# Side-chain swaps in a minibinder against an RNA-binding S4 domain

The target, an RNA-binding S4 domain-containing protein from Pseudomonadota: MSEAGEQIRLDKWLWFARFFKTRSIATKECKGRKIRINGTIIAKASATVRVGDVLTFPKAGHIRVIKILDLGVRRGPASEAALLFEDLAPPTASSEAEEGATGKAPARPKGMGRPTKADRRAFDKLRSRE

The starting design, a 67-residue minibinder: QEEEEANQKIAEEVFDEMNERIEKERKKRKGGPPTMEEIVEEQIADAREMNREIRRRRKEARKKKQQ

Predicted starting complex, target first:
């Protein structure tokens, strides 16, 4: 029996974090050599991840680099999903300078790309239900 | 919707080419395995390069369609 510590299936986590609309789509991406975990391409739907892992994959015509901050407990609203990861190479920061945005909802990443302790405390309080 | 699929195909092609390059570099690399911090910085730098190439290919595809 492996003693791996906390981990979650990657396809499930991608769905929790709202990178894909359904878990089935996320599973296909994991099988299709479309995602790297910590620099290593995966080809198995059963791949798992932990907090601190870094993902690289093409999404919506752009290569994303995503650090896992939390494994999550459900597929929640977008505001909850955004707390599960940190975007290390946000596409809007580069693309906006060249293409010009048109009517996109919040088109700019915040200058605070990393969650602060205050952001984590708010999230932890929600989960503890105090 | 067809344009979104074409853009995603371009991104996937560039991503696949990067995977080939990474495997070649690992075969050439000497000196111990990289640290996690080195891996992360490499992924960020490579993603930025790939996104620039994706934009170049999308521009070329649009020019061909406008003829």
């Amino acid at each position: 029996m492996s003693e791996a510590g906390e981990q979650i299936r990657l396809d499930k986590w991608l769905w929790f974090a709202r990178f894909f609309k359904t878990r089935s789509i996320a599973t296909k991406e994991c099988k299709g050599r479309k995602i790297r975990i910590n620099g290593t391409i995966i080809a198995k739907a059963s791949a798992t991840v932990r907090v601190g892992d870094v993902l690289t994959f093409p999404k919506a015509g752009h290569i994303r680099v995503i650090k896992i901050l939390d494994l999550g407990v459900r597929r929640g609203p977008a505001s909850e999903a955004a707390l599960l990861f940190e975007d290390l190479a946000p596409p809007t920061a580069s693309s906006e300078a060249e293409e010009g945005a048109t009517g996109k909802a919040p088109a700019r990443p915040k200058g605070m790309g990393r969650p602060t302790k205050a952001d984590r405390r708010a999230f932890d309080k929600l989960r503890s239900r105090e | 919707q067809e344009e979104e699929e074409a853009n995603q195909k371009i991104a996937e092609e560039v991503f696949d080419e990067m995977n080939e390059r990474i495997e070649k570099e690992r075969k050439k690399r000497k000196g111990g395995p990289p640290t996690m911090e080195e891996i992360v910085e490499e992924q960020i730098a490579d993603a930025r390069e790939m996104n620039r190439e994706i934009r170049r290919r999308r521009k070329e595809a649009r020019k061909k369609k406008q003829q």

The binder lays two helices across the target's strands and loops. From the first helix, Phe15 sits among target residues including Lys34, Arg36, Phe57, Pro58 and Ile63, while Gln8 and Ala11 meet the turn around Gly61. The second helix runs past the target's Asn38, Thr56 and Ile63.

All structures and changes in binding here are computed, not measured. Each candidate is compared with the parent sequence, the best design up to that point.

## Q8E and N51M

With Q8E and N51M introduced, predicted affinity holds steady. The binder's Gln8 hydrogen-bonds to the target backbone at Pro58, Ala60 and Gly61, whereas Glu8 only rests against Ala60. On the second helix, Met51 gives up Asn51's hydrogen bond to target Ile63 but packs against it and His62. Binder Glu12 also gains a salt bridge to target Lys34, which may offset the losses. The parent sequence stays.

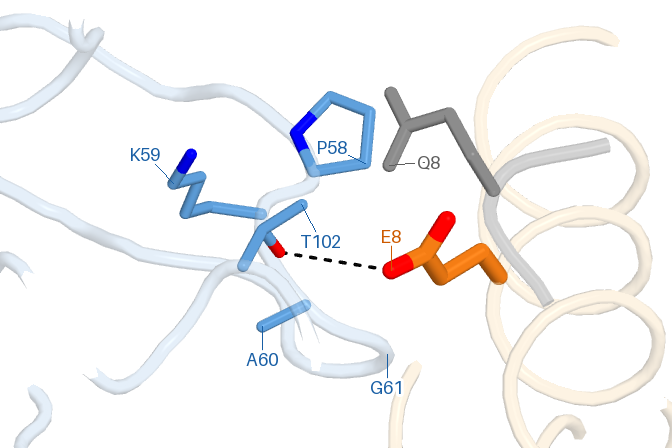
Q8E beside target Pro58 to Gly61, with the old side chain gray, the new one orange and target residues blue. Throughout, dashed lines are the polar contacts of just the one model drawn; the text goes by what most predictions agree on, which may be fewer bonds.

## R55A

Introduced into this binder, R55A is predicted to be a neutral change. Neither arginine nor alanine at this second-helix position keeps a steady hold on the target, so there is probably little to lose. The swap is not kept.

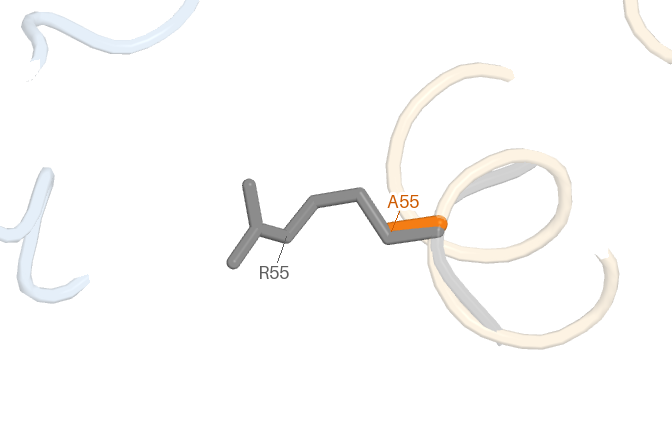
R55A, with no target residue near enough to draw.

## Q8M

Next is Q8M, and the predicted call is no real effect on binding. Methionine cannot reproduce Gln8's hydrogen bonds, but it lies along target Pro58, Lys59 and Ala60. Elsewhere, binder Asp46 gains a salt bridge to target Arg36. Packing and adjustments like this seem able to replace the lost bonds. The parent sequence is unchanged.

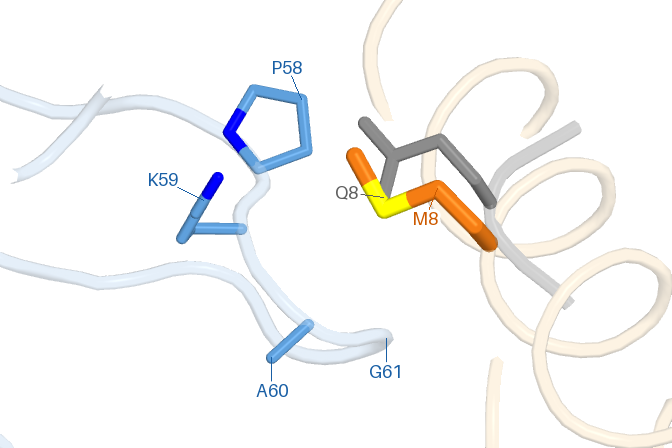
Q8M with target Pro58, Lys59, Ala60 and Gly61.

## E23D

With E23D in place, modelled affinity stays about level. Glu23, on the binder's first helix, has no steady partner, while the shorter Asp23 forms a salt bridge with target Arg36. Exposed charge pairs often yield little because water already solvates both partners well, which may apply here. Glu23 stays.

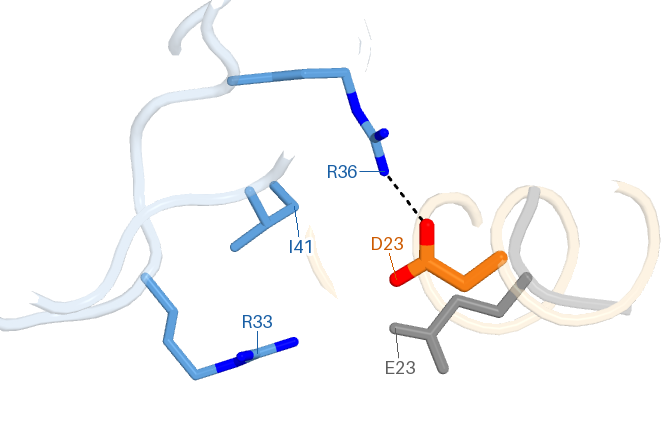
E23D with target Arg33, Arg36 and Ile41.

## M36F and N51Y

Together, M36F and N51Y are neutral for predicted binding. On the second helix, Met36 packs against target Asn38, but Phe36 only grazes that area. Tyr51 leaves target Ile63, hydrogen bond included, for His62 and Ser94. The bigger rings appear to relocate contact without improving it, and neither is adopted.

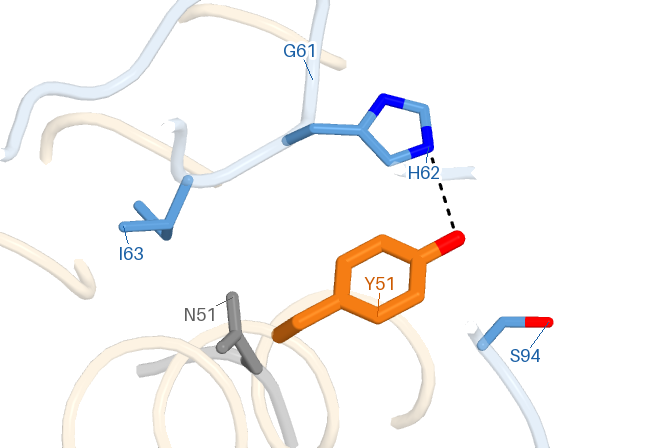
N51Y with target Gly61, His62, Ile63 and Ser94.

## R26F and K59R

For R26F with K59R, the predicted call is enhanced binding. Phe26, on the first helix, loses Arg26's hydrogen bond to the backbone of target Gly39 and finds no steady replacement. Binder position 59 makes no lasting contact before or after. The gain lies elsewhere, in a salt bridge from binder Glu23 to target Arg33. Removing a nearby positive charge may free Glu23 to pair, but neither swap is tested alone. Both enter the parent sequence.

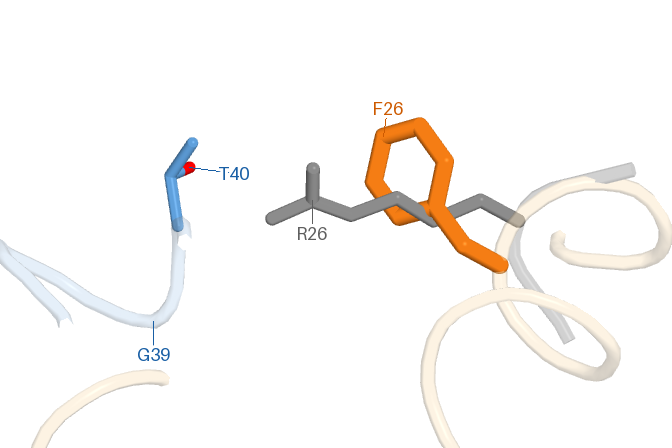
R26F near target Gly39 and Thr40.

## A11F

With A11F introduced, predicted affinity falls sharply. The binder's small Ala11 fits against target Gly61. Phe11 reaches Pro58 and Ile63 instead, and binder Gln8 loses its hydrogen bonds to Pro58 and Ala60. Since Gln8 has already proved replaceable, the likelier problem is bulk where the helix needs to approach the target backbone closely. Ala11 stays.

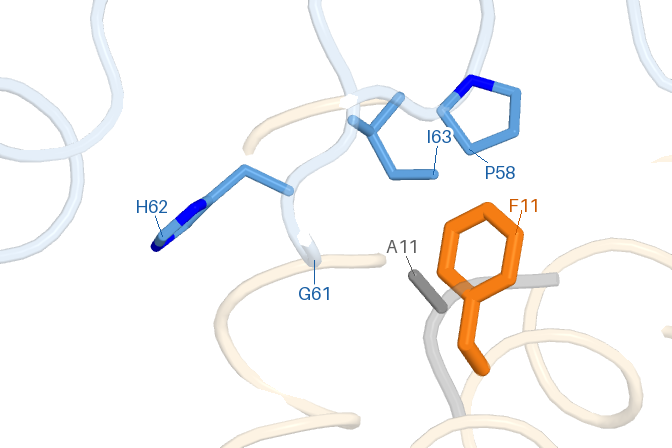
A11F with target Pro58, Gly61, His62 and Ile63.

## E12F and R48M

Introduced as a pair, E12F and R48M are a predicted setback. Binder Glu12 lies near a like charge, target Glu29. Phe12 removes that repulsion, keeps contact with Pro58 and adds Lys34, while binder position 48 stays out of steady contact. However, the salt bridge from binder Glu23 to target Arg33 disappears. That may outweigh the new packing, though the blame cannot be divided between the swaps. Both are dropped.

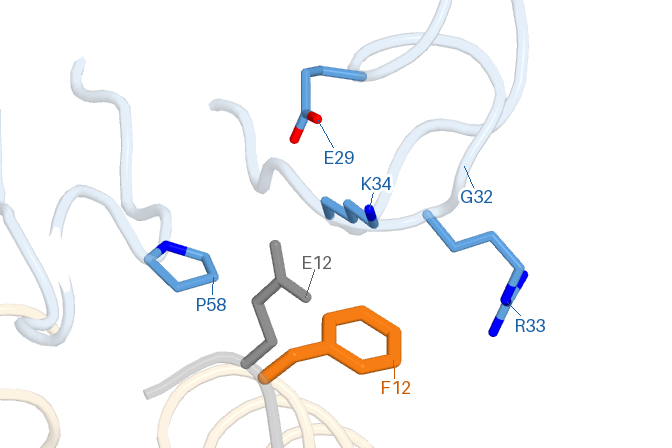
E12F with target Glu29, Arg33, Lys34 and Pro58.

## F15I

F15I comes next, with a predicted call of reduced binding. The binder's Phe15 ring touches target Lys34, Ile35, Arg36, Ile41, Thr56, Phe57, Pro58 and Ile63. Isoleucine retains only Pro58 and Ile63. It is still hydrophobic, so the site apparently needs the reach and breadth of the ring as well. Phe15 stays.

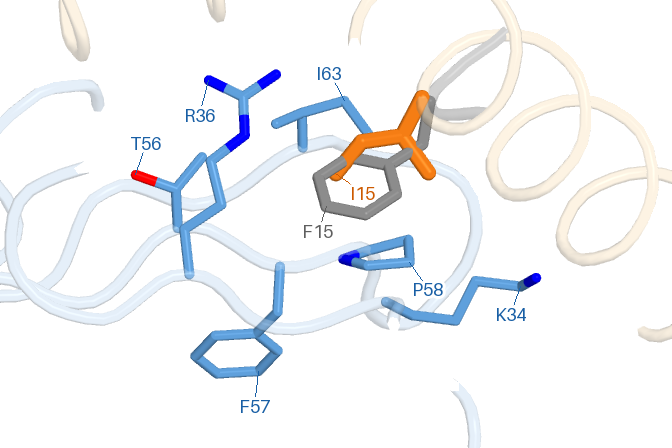
F15I with target Lys34, Arg36, Thr56, Phe57, Pro58 and Ile63.

## I39S and Q43F

With I39S and Q43F on the second helix, computed affinity falls. Ser39 loses Ile39's packing against target Asn38. Phe43 trades Gln43's hydrogen bond to target Thr56 for contact with Asn38, Gly39 and Val54, and the binder shifts on the target. Either loss could matter, and the pair is discarded.

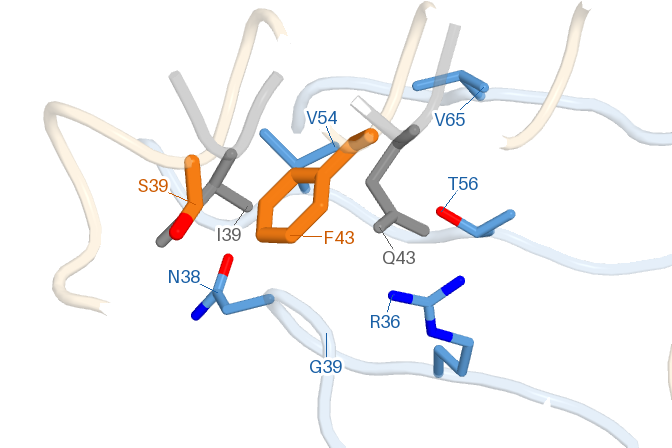
Q43F and I39S with target Asn38, Gly39, Val54 and Thr56.

## M36N and R58A

In this binder, M36N with R58A is a setback for predicted binding. Met36 only brushes target Asn38 and Gly52, and the binder's Arg58 only brushes Gly61 and His62. Neither shorter replacement keeps a steady contact, and binder Gln8 loses its hydrogen bond to target Pro58. Light contacts at the edges may help seat the helices. Neither swap is kept.

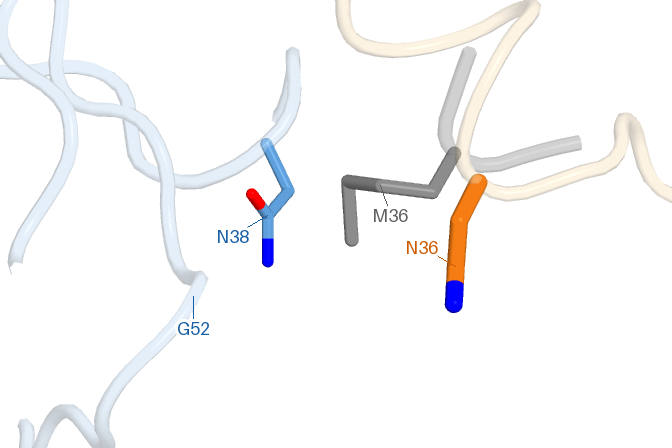
M36N near target Asn38 and Gly52.

## E23D in the R26F/K59R background

E23D returns on the updated parent sequence, and the predicted call is weaker binding. Asp23 again pairs with target Arg36, but now it gives up Glu23's salt bridge to Arg33. That would explain why the same swap was neutral earlier, when the glutamate had no partner to lose. Glu23 is retained.

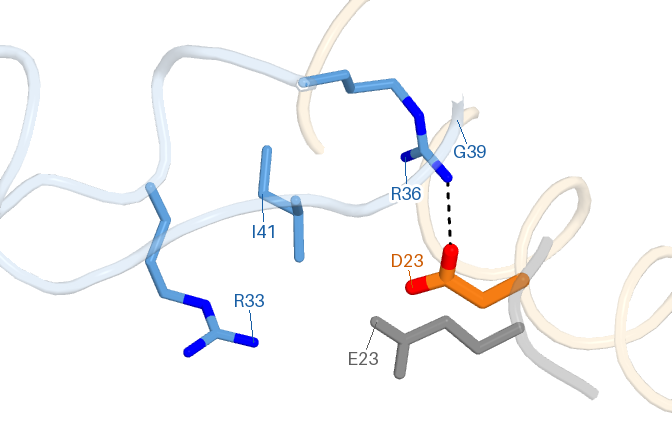
E23D with target Arg33, Arg36, Gly39 and Ile41.

## Q43M

With Q43M alone, predicted affinity drops. Met43 packs against target Asn38, Gly39, Val54 and Leu55, but loses Gln43's hydrogen bond to Thr56. As with Phe43, added nonpolar contact does not appear to pay for leaving that hydroxyl without its partner. This time no second swap clouds the comparison, and Gln43 stays.

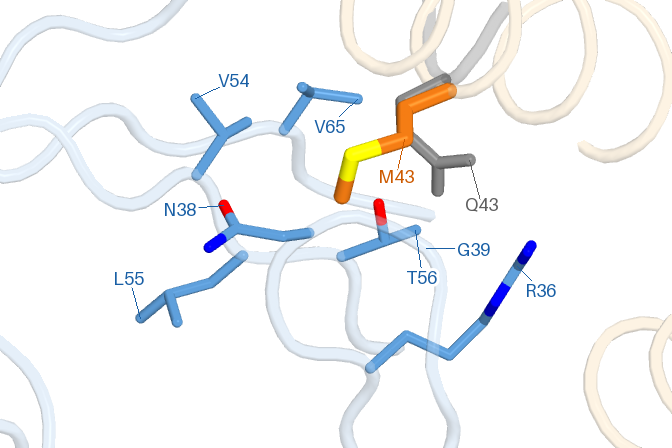
Q43M with target Asn38, Gly39, Val54, Leu55 and Thr56.

## Q8D and N19Y

Introduced together, Q8D and N19Y are expected to set binding back. The shorter Asp8 keeps only the hydrogen bond to target Gly61. Tyr19, also on the first helix, packs against target Arg36 and Ile41 but loses Asn19's hydrogen bond to Arg36. The binder moves, and its Glu23 parts from target Arg33. Earlier tolerance at position 8 makes Tyr19 a suspect, though an unproven one. Both swaps are dropped.

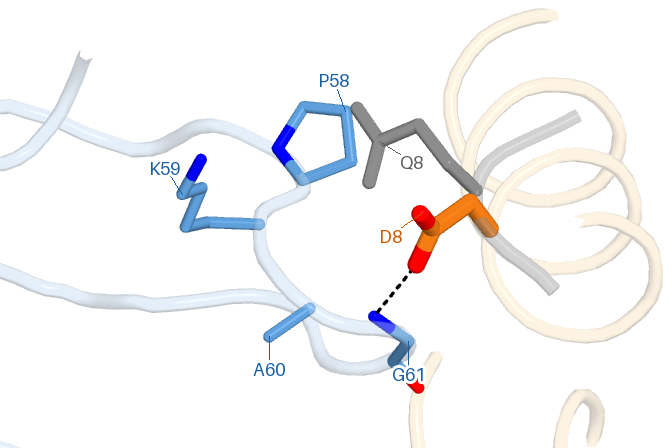
Q8D with target Pro58, Lys59, Ala60 and Gly61.

## R48I and M50R

For R48I with M50R, the predicted call is reduced binding. On the second helix, Ile48 grazes target Ser94, where Arg48 had no steady contact. Arg50 packs against target Ile63, just as Met50 does. The contacts leave the decline unexplained, although a charged group may suit that hydrophobic neighbor poorly. The parent sequence stands.

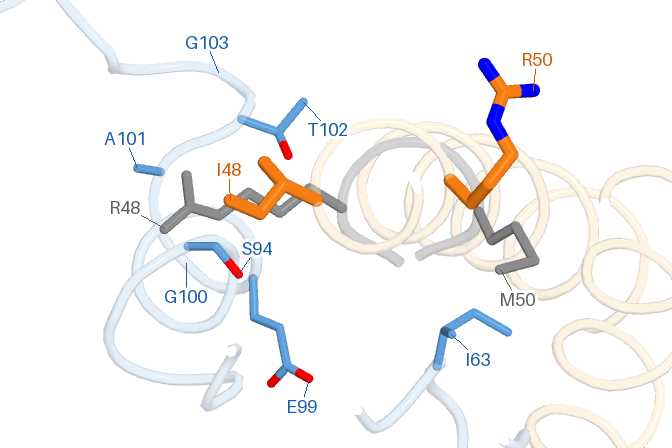
R48I and M50R with target Ile63, Ser94 and Glu99 to Gly103.

## R21M

With R21M introduced, predicted affinity rises. Arg21, on the first helix, has no steady target contact, whereas Met21 packs against Ala122 and Leu126 in a helix near the target's C-terminus. The binding arrangement shifts, bringing binder Val14 and Met18 against target Phe123, and binder Glu42 against Arg114. Replacing a charge with a flexible nonpolar side chain seems to complete a hydrophobic patch for this helix. R21M joins the parent sequence.

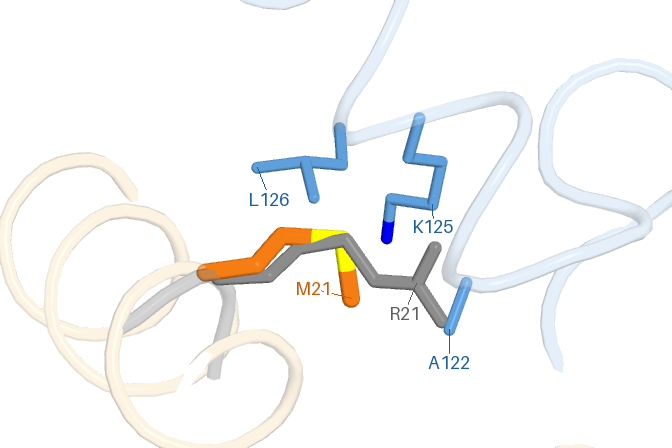
R21M with target Ala122, Lys125 and Leu126.

## M18F and Q43M

Added to this binder, M18F and Q43M are a predicted setback. Phe18 loses Met18's contact with target Phe123, and as the complex rearranges, binder Val14 and Glu42 also lose their new partners. Met43 again packs around target Val54, at the cost of Gln43's hydrogen bonds, now to both Arg36 and Thr56. Q43M was already unfavorable alone, so the share due to M18F is unclear. Neither is kept.

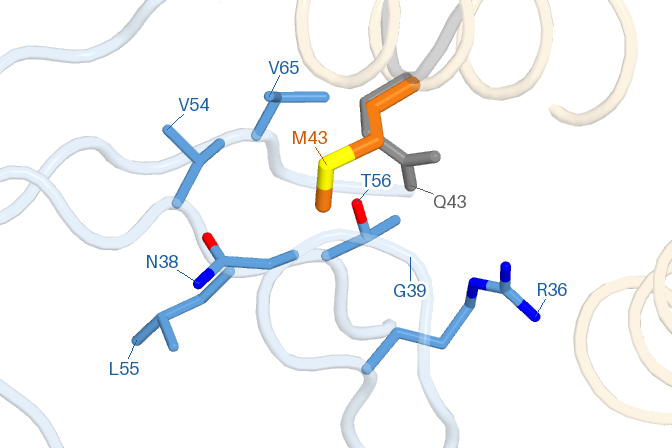
Q43M with target Arg36, Asn38, Gly39, Val54, Leu55 and Thr56.

## K63A

For K63A, the predicted call is essentially unchanged binding. Neither residue, near the binder's C-terminus, holds on to the target. The binder nevertheless shifts and loses the salt bridge from its Glu42 to target Arg114, suggesting that this pair contributes little. Lys63 stays.

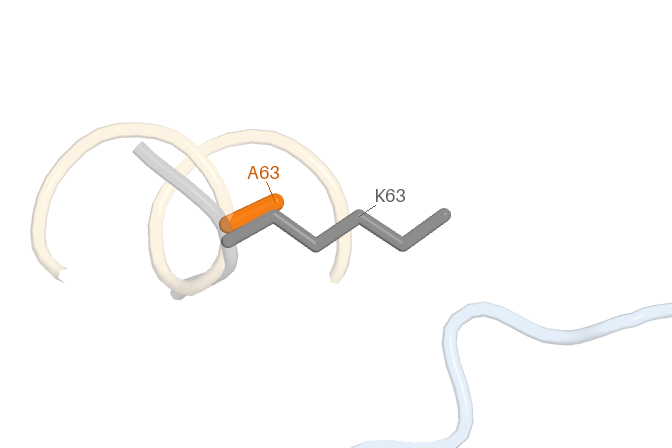
K63A, with no target residue close enough to show.

## What this target wants from a binder

The best design carries R21M, R26F and K59R. It is predicted to bind better than the starting design, with a confidently modelled interface.

Its sequence: QEEEEANQKIAEEVFDEMNEMIEKEFKKRKGGPPTMEEIVEEQIADAREMNREIRRRRREARKKKQQ

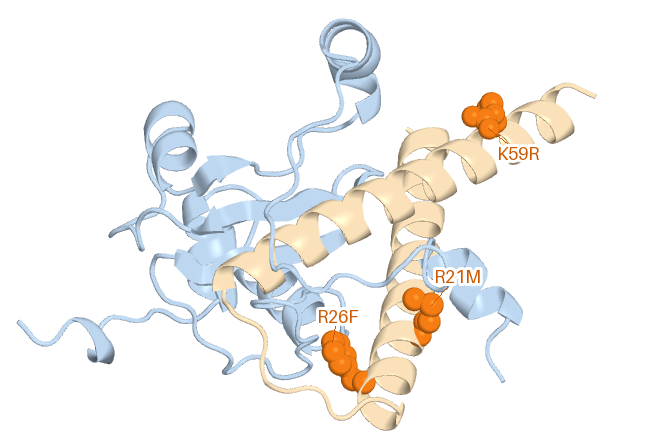
The final complex, with the target pale blue, the binder pale orange and side chains that differ from the start as orange spheres.

The predictions favor a broad aromatic ring at binder position 15, reaching from target Arg36 to Pro58 and Ile63, and a small residue at 11 against Gly61. They favor glutamine at 43, where it can hydrogen-bond to target Thr56, and glutamate at 23 once it can reach Arg33.

A nonpolar side chain at binder position 21 is also favored. Methionine there meets target Ala122 and Leu126, while binder Val14, Met18 and Met50 gather around Phe123. Phe26 and Arg59 help as a pair, though neither makes steady contact with the target.

Binder positions 55 and 63 tolerate alanine, position 8 accepts methionine, and 51 accepts larger residues in the pairs tried. Above all, the predictions argue against bulk at position 11, followed by shrinking Phe15 or trading Gln43's hydrogen bonding for hydrophobic contact.